The target is a four helix bundle protein from Chitinophagaceae.

Target sequence: MVYKLGDLEVYNLAEDYSNLIWEIVEKWDSFAKFGLGRQITDAADSISANIAEGYGRYFLKENINFCFYARGSLLETKSWLRKCVTRNLIEKEKHELLLQQLETIHKKLNGYIKVLKTNLQKQNTTTNKQVN

Starting nanobody, numbered sequentially along the chain: DVQLVESGGGLVQPGGSLRLSCAASGFTSRIYEMGWFRQAPGKEREFIGGISIRNGVTYYAVSVKGRFTISRDNSKNTLYLQMNSLRPEDTAVYYCAALGRSSGIPGEIDLYWGQGTLVTVSS

Structure prediction before any mutation:
């Protein structure tokens, strides 16, 4: 049973990930930190922020929509990670570890969305039966 | 600084199994991720799989998914790679890697490597 945000696995994974990205970026020189660093930090933070926003919504349909926004931010983060390698801010093997962790979050987010969609379908079916 | 020492490599027949170990020492409380890479002769180093230290989630390269399993013993700071259904193409030097914050205040987040252990899959 997930009855508070801090018990939601995909949220915690995204939070941990965004904090790791922050700690990596904070050591970059000012040009990189406040340029690309700001972009990747904002994108990574938005993954968990959108999951949290959706979790706080009363309606499952709204929650699902915010999970789609979170997935969008996740893909944006992948794009910024590639630029980090191209611009020599992150070594290839470090990038691989960071990317694979993000791919894991992506799979878990898709699983969470599937659960929410299934629950929405059950809610609609149960509501229709009760009305009748 | 984190030191990594791999062990458990050797010669094994196709279809066989082998378990690699990676013992971590030093500033191990500052490790974020650990993982395994391998490098066959004349090839680039290849990612195998890893684990996030804080949440314990494992992840694997497609080439080894379903055959290899990563686990960790927190009490011994040891990462394991269980390799099953081994194939000749798995022949490589296997490296343990750790993403961690170096010593000092503040330390940088760096990638630390072991010396590697040789796995040979051959009849």
């Amino acid at each position: 049973m997930v009855y508070k945000l801090g018990d939601l696995e995909v949220y915690n994974l995204a939070e941990d990930y965004s904090n790791l990205i922050w700690e990596i970026v904070e050591k970059w020189d000012s040009f990189a930190k406040f340029g690309l660093g700001r972009q990747i930090t904002d994108a990574a933070d938005s993954i968990s922020a959108n999951i949290a926003e959706g979790y706080g919504r009363y309606f499952l349909k709204e929650n699902i929509n915010f999970c789609f926004y979170a997935r969008g931010s996740l893909l944006e983060t992948k794009s910024w990670l590639r630029k980090c390698v191209t611009r020599n801010l992150i070594e290839k093997e470090k990038h691989e570890l960071l990317l694979q962790q993000l791919e894991t979050i992506h799979k878990k987010l898709n699983g969470y969305i599937k659960v929410l969609k299934t629950n929405l379908q059950k809610q609609n079916t149960t509501t229709n039966k009760q009305v009748n | 600084d984190v030191q990594l020492v791999e062990s458990g490599g050797g010669l094994v027949q196709p279809g066989g199994s082998l378990r690699l170990s990676c013992a971590a020492s030093g500033f191990t409380s500052r490790i974020y991720e650990m993982g395994w890479f391998r490098q066959a002769p004349g090839k680039e180093r290849e990612f195998i799989g890893g684990i996030s230290i804080r949440n314990g989630v494992t992840y694997y390269a497609v080439s080894v998914k379903g055959r290899f399993t990563i686990s960790r013993d927190n009490s011994k700071n040891t990462l394991y790679l269980q390799m099953n259904s081994l194939r000749p193409e798995d022949t490589a030097v296997y490296y343990c890697a750790a993403l961690g914050r170096s010593s000092g205040i503040p330390g940088e987040i760096d990638l630390y490597w072991g010396q590697g252990t040789l796995v040979t899959v051959s009849s």

All structures and mutational effects described here come from computation, and none has been measured experimentally.

## Variant 1: E33L/L111N

In the starting nanobody, E33 of CDR1 lies against target L97 and Q101, and L111 of CDR3 against target E93 and K94. The E33L/L111N mutant is predicted to bind less avidly than the parent sequence. L33 keeps both contacts, whereas N111 keeps only K94, and binder R45 gains salt bridges to target E93 and E96. This comparison alone cannot assign the loss to either mutation.

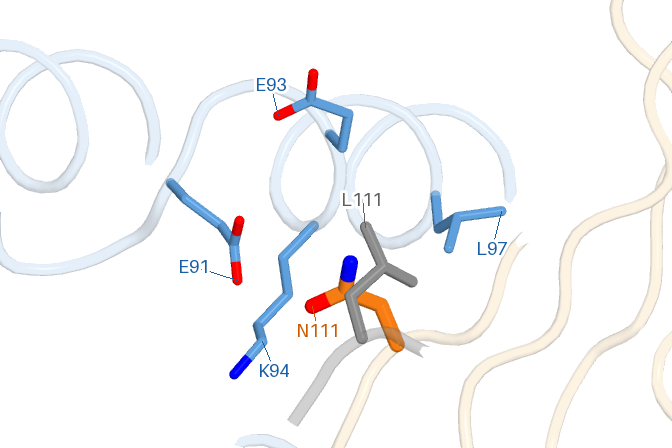
L111N is shown near target E91, E93, K94 and L97, with the old side chain in gray, the new one in orange and target residues in blue. Here and below, any dashes link polar atoms that lie close in one sampled model; the text goes by what most predictions agree on, which may be fewer bonds.

## Variant 2: E33L

E33L alone replaces the glutamate beside target L97 and Q101. Predicted affinity increases, and this variant becomes the parent sequence. L33 contacts target L20 and L97, a nonpolar pair that probably suits leucine better than a carboxylate. By comparison, L111N accounts for the preceding loss.

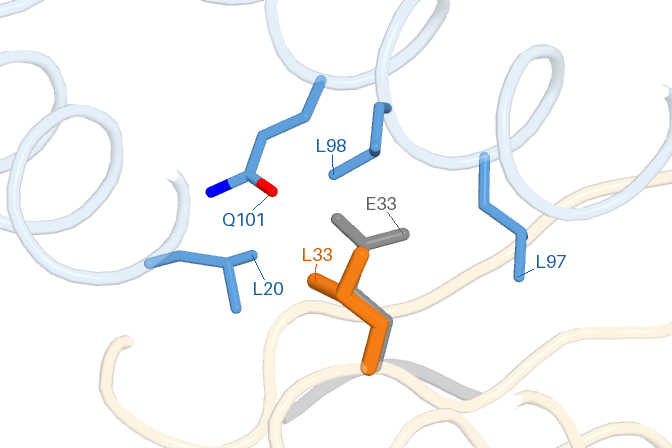
E33L is shown with target L20, L97, L98 and Q101.

## Variant 3: L33A

L33A trims the leucine touching target L20 and L97 to a methyl side chain. Relative to the parent sequence, it seems to disfavor complex formation in the model. A33 only grazes target Q101, suggesting that this position needs enough length to reach the target leucines as well as nonpolar character.

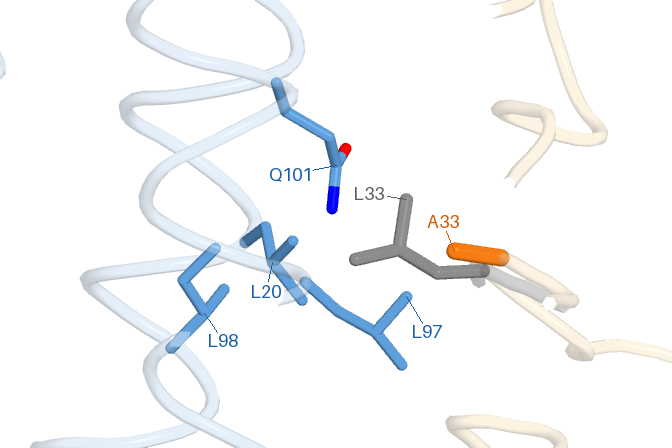
L33A is shown with target L20, L97, L98 and Q101.

## Variant 4: Y59L/I109Y

Y59 of CDR2 rests on target Q100, while I109 of CDR3 meets target E23 and I24 and makes backbone hydrogen bonds with K27 and K94. The expectation is that Y59L/I109Y greatly weakens binding. L59 touches target Q100 and E103, Y109 exchanges target I24 for L20 and loses the K27 bond, and binder Y32 separates from target E23. The larger ring at 109 may disturb its neighbors, although its effect is not isolated.

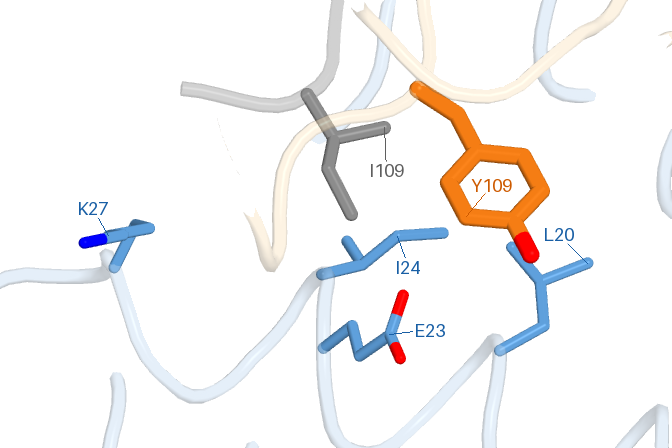
I109Y is shown with target L20, E23, I24 and K27.

## Variant 5: I109E/D110E

I109E/D110E changes the isoleucine on target E23 and I24 together with the adjacent aspartate, which only skims K27 and K94. As a result, much predicted affinity is lost. E109 still touches target I24 and forms a salt bridge with K27, but binder E108 loses its contact with that lysine. The new charge pair probably cannot replace nonpolar packing, though D110E may also contribute.

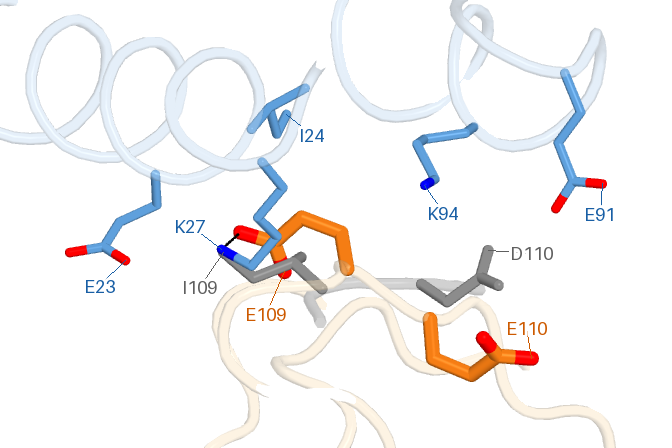
I109E/D110E is shown with target E23, I24, K27, E91 and K94.

## Variant 6: Y59H

Y59H substitutes a smaller ring for the tyrosine on target Q100. The mutant is expected to bind about as well as the parent sequence, which is retained. H59 keeps Q100 and adds a hydrogen bond to target T104, while binder N55 loses one to target D16. These and other small shifts may cancel out.

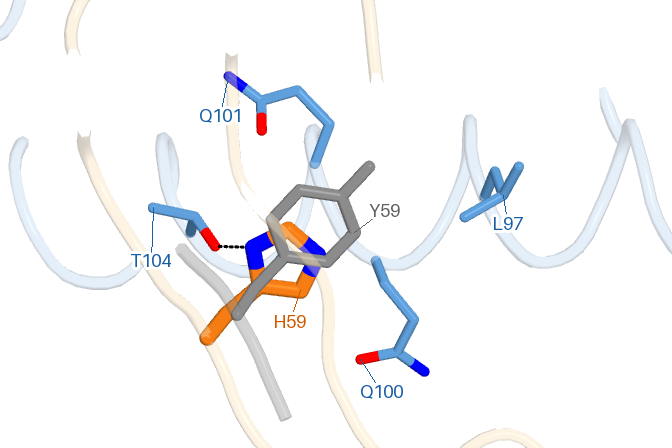
Y59H is shown with target L97, Q100, Q101 and T104.

## Variant 7: S52L/L99E

S52 of CDR2 scarcely reaches target Q101, whereas L99 of CDR3 sits against target L20 and K94. Relative to the parent sequence, S52L/L99E is predicted to strongly disfavor complex formation. No reliable binding orientation emerges, so new contacts cannot be assigned. Burying a charge beside target L20 is one plausible cost, and added bulk at 52 is another.

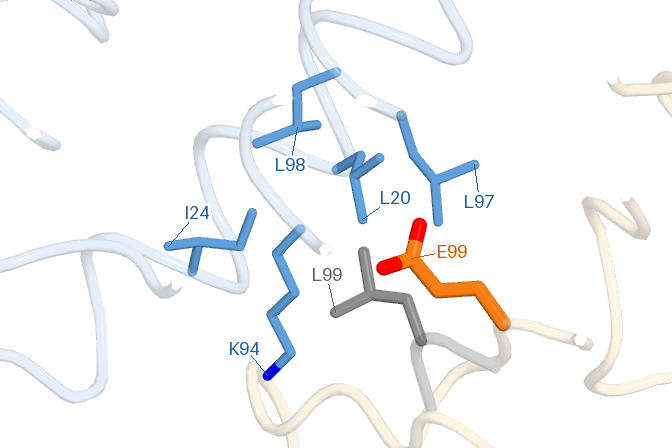
L99E is shown with target L20, I24, K94, L97 and L98.

## Variant 8: S52K/R101I

S52K/R101I replaces the serine near target Q101 and the CDR3 arginine that pairs with target E23. The prediction is that binding weakens sharply. K52 reaches target L13, D16 and Q101, but I101 cannot form the salt bridge, and binder Y32, L33 and N55 each lose a packing contact. Crowding by the lysine, the missing charge pair or both could be responsible.

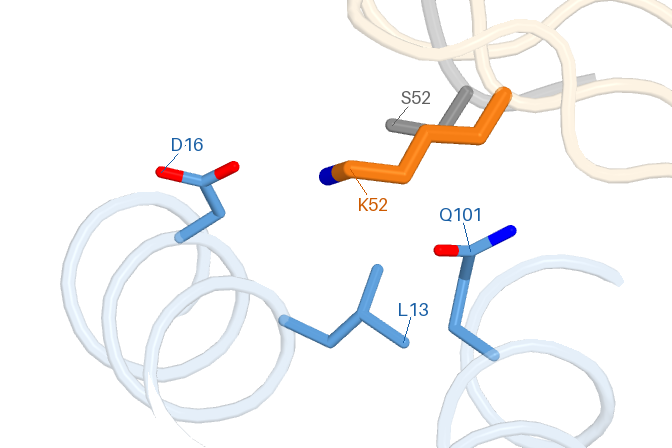
S52K is shown with target L13, D16 and Q101.

## Variant 9: L99N

L99N exchanges the leucine on target L20 and K94 for a polar residue of similar size. This single mutation brings a large loss of predicted affinity. The nanobody can no longer be placed with confidence, suggesting that L99 is a hydrophobic anchor for which an amide cannot substitute.

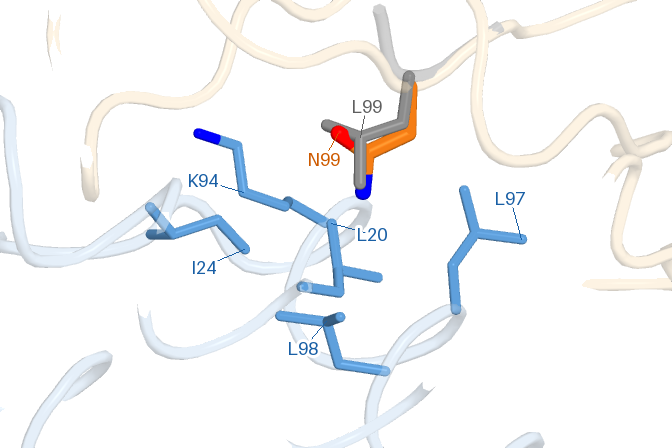
The L99N variant is laid onto the earlier design's pose, with target L20, I24, K94, L97 and L98.

## Variant 10: L99Y/D110Y

Tyrosines here replace L99, which contacts target L20 and K94, and D110, which brushes target K27 and K94. The L99Y/D110Y mutant is expected to bind far less avidly than the parent sequence. Its orientation is uncertain, so contacts offer no explanation. Tyrosine may be too large or polar for position 99, but D110Y confounds that reading.

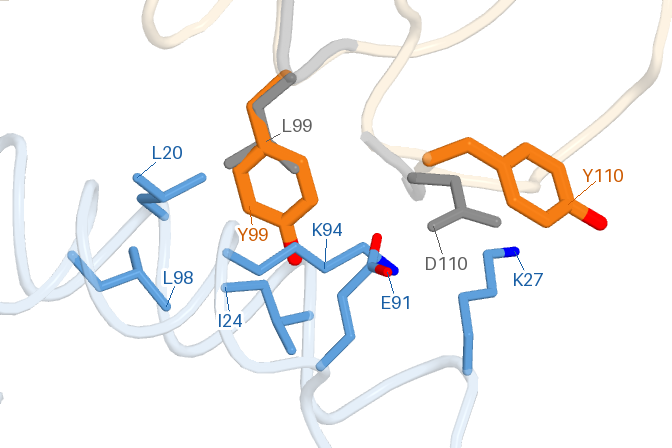
L99Y/D110Y is shown with target L20, I24, K27, E91, K94 and L98.

## Variant 11: I109H

I109H puts an imidazole in place of the branched side chain on target E23 and I24. The variant's computed affinity decreases steeply. H109 makes only marginal contact with target E91, the backbone hydrogen bonds disappear, and binder Y32 loses its bond to target E23. Isoleucine's aliphatic packing probably helps hold this part of CDR3 against the helix.

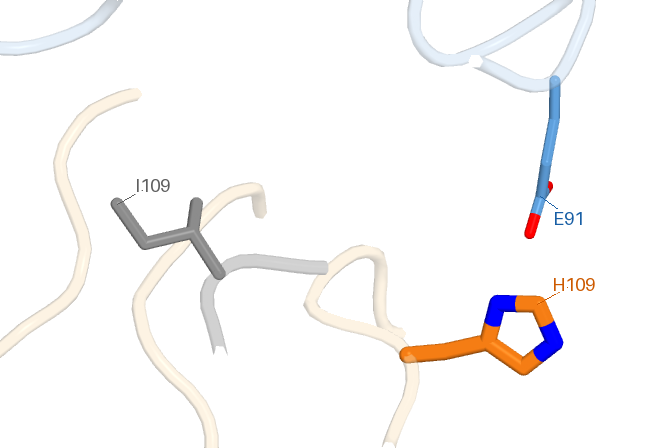
I109H is shown near target E91, with the old binder laid onto the new pose.

## Variant 12: L99Q

L99Q introduces glutamine where leucine meets target L20 and K94. Relative to the parent sequence, it appears to strongly disfavor the modelled complex. As with asparagine, no dependable pose results. The agreement between amides of two lengths points to polarity as the likely problem.

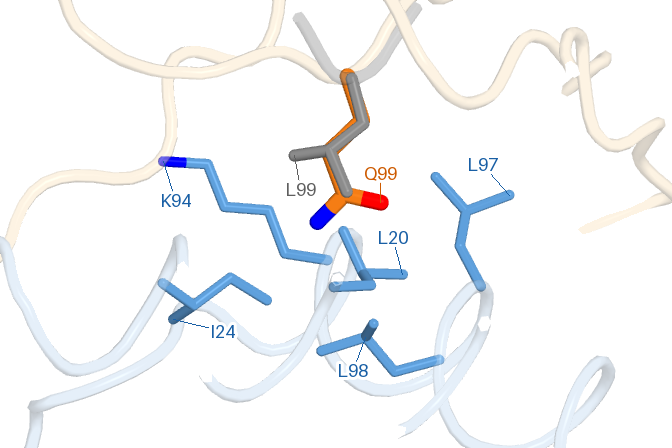
L99Q is shown with target L20, I24, K94, L97 and L98.

## Variant 13: N55Y/Y59F

Within CDR2, N55 touches target L13 and hydrogen bonds to D16, while Y59 rests on target Q100. N55Y/Y59F is expected to strengthen binding, and both mutations join E33L in the parent sequence. Y55 gives up the hydrogen bond but covers target N12, L13 and D16, and F59 contacts target Q100 and Q101. Broader aromatic packing may explain the gain, although the share of each mutation is unknown.

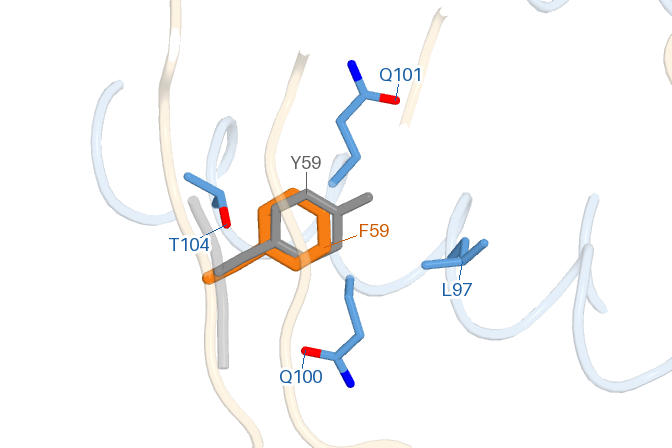
Y59F is shown with target L97, Q100, Q101 and T104.

## Variant 14: L33F/I109L

Binder L33 now contacts target L20, L97 and Q101, and I109 remains on target E23 and I24. As a result of L33F/I109L, a great deal of predicted affinity is lost. F33 no longer touches L97, and L109 no longer touches E23. Both replacements are hydrophobic, so side-chain shape probably matters at one or both sites.

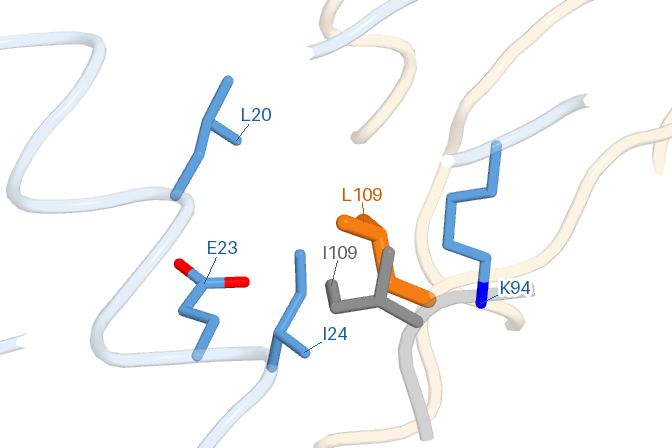
I109L is shown with target L20, E23, I24 and K94.

## Variant 15: R101N/L111N

Binder R101 forms a salt bridge with target E23, close to the like-charged K27, and L111 lies on target E93 and K94. The R101N/L111N mutant is predicted to bind much less avidly than the parent sequence. N101 hardly reaches E23, N111 loses E93, and framework residues F37, E44 and F47 each lose a target contact. This agrees with the earlier cost of L111N, to which the missing salt bridge may add.

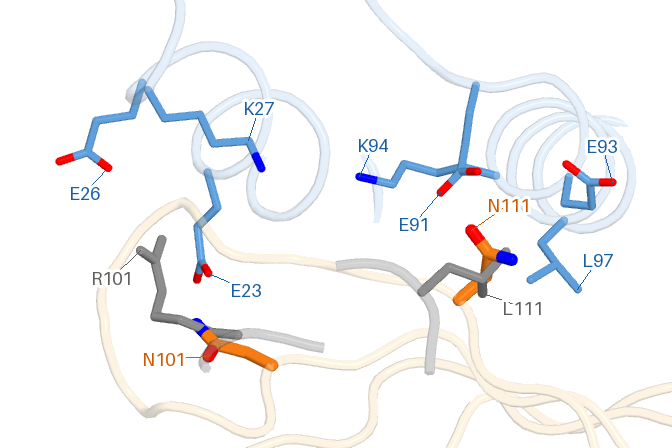
R101N/L111N is shown with target E23, E26, K27, E91, E93, K94 and L97.

## Variant 16: R30S/Y32R

In CDR1, R30 has no persistent target contact, while Y32 touches target L20 and hydrogen bonds to E23. The R30S/Y32R variant's predicted affinity increases, and both mutations are kept. R32 preserves the L20 contact and forms salt bridges with target D16 and E23, while binder R101 gains one with target E26. Charge complementarity along this acidic helix is the likely reason, though a contribution from R30S cannot be excluded.

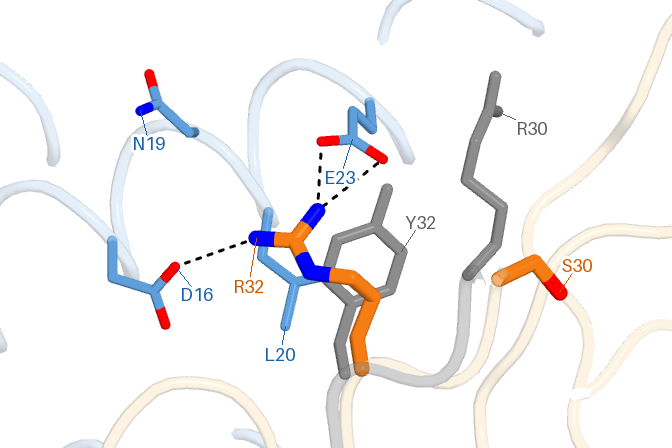
R30S/Y32R is shown with target D16, N19, L20 and E23.

## Preferences of the target

The best design carries R30S/Y32R/E33L/N55Y/Y59F. Its interface is modelled with confidence, and it is predicted to bind far better than the starting nanobody.

Final sequence: DVQLVESGGGLVQPGGSLRLSCAASGFTSSIRLMGWFRQAPGKEREFIGGISIRYGVTFYAVSVKGRFTISRDNSKNTLYLQMNSLRPEDTAVYYCAALGRSSGIPGEIDLYWGQGTLVTVSS

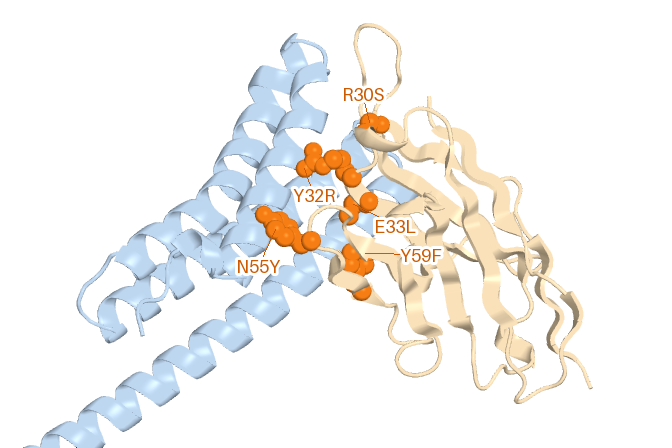
The whole final complex is shown with the target in pale blue, the binder in pale orange and side chains that differ from the start as orange spheres.

The predictions favor an aliphatic core of binder L33, L99, I109 and L111, covering target L20, I24 and L97 and neighboring residues such as E93 and K94. Around it, they favor arginines at 32 and 101 facing target D16, E23 and E26, and the aromatic pair Y55 and F59 against target L13 and Q100, respectively. Support for these outer positions comes mainly from paired mutations. Framework F37, F47 and W113 add contacts on the helix carrying target E93 and L97, but are not varied.

The predictions most clearly disfavor polar residues at 99, 109 and 111, and alanine or glutamate at 33. With less certainty, they also argue against enlarging residue 52, removing R101, or reshaping the core with phenylalanine at 33 and leucine or tyrosine at 109.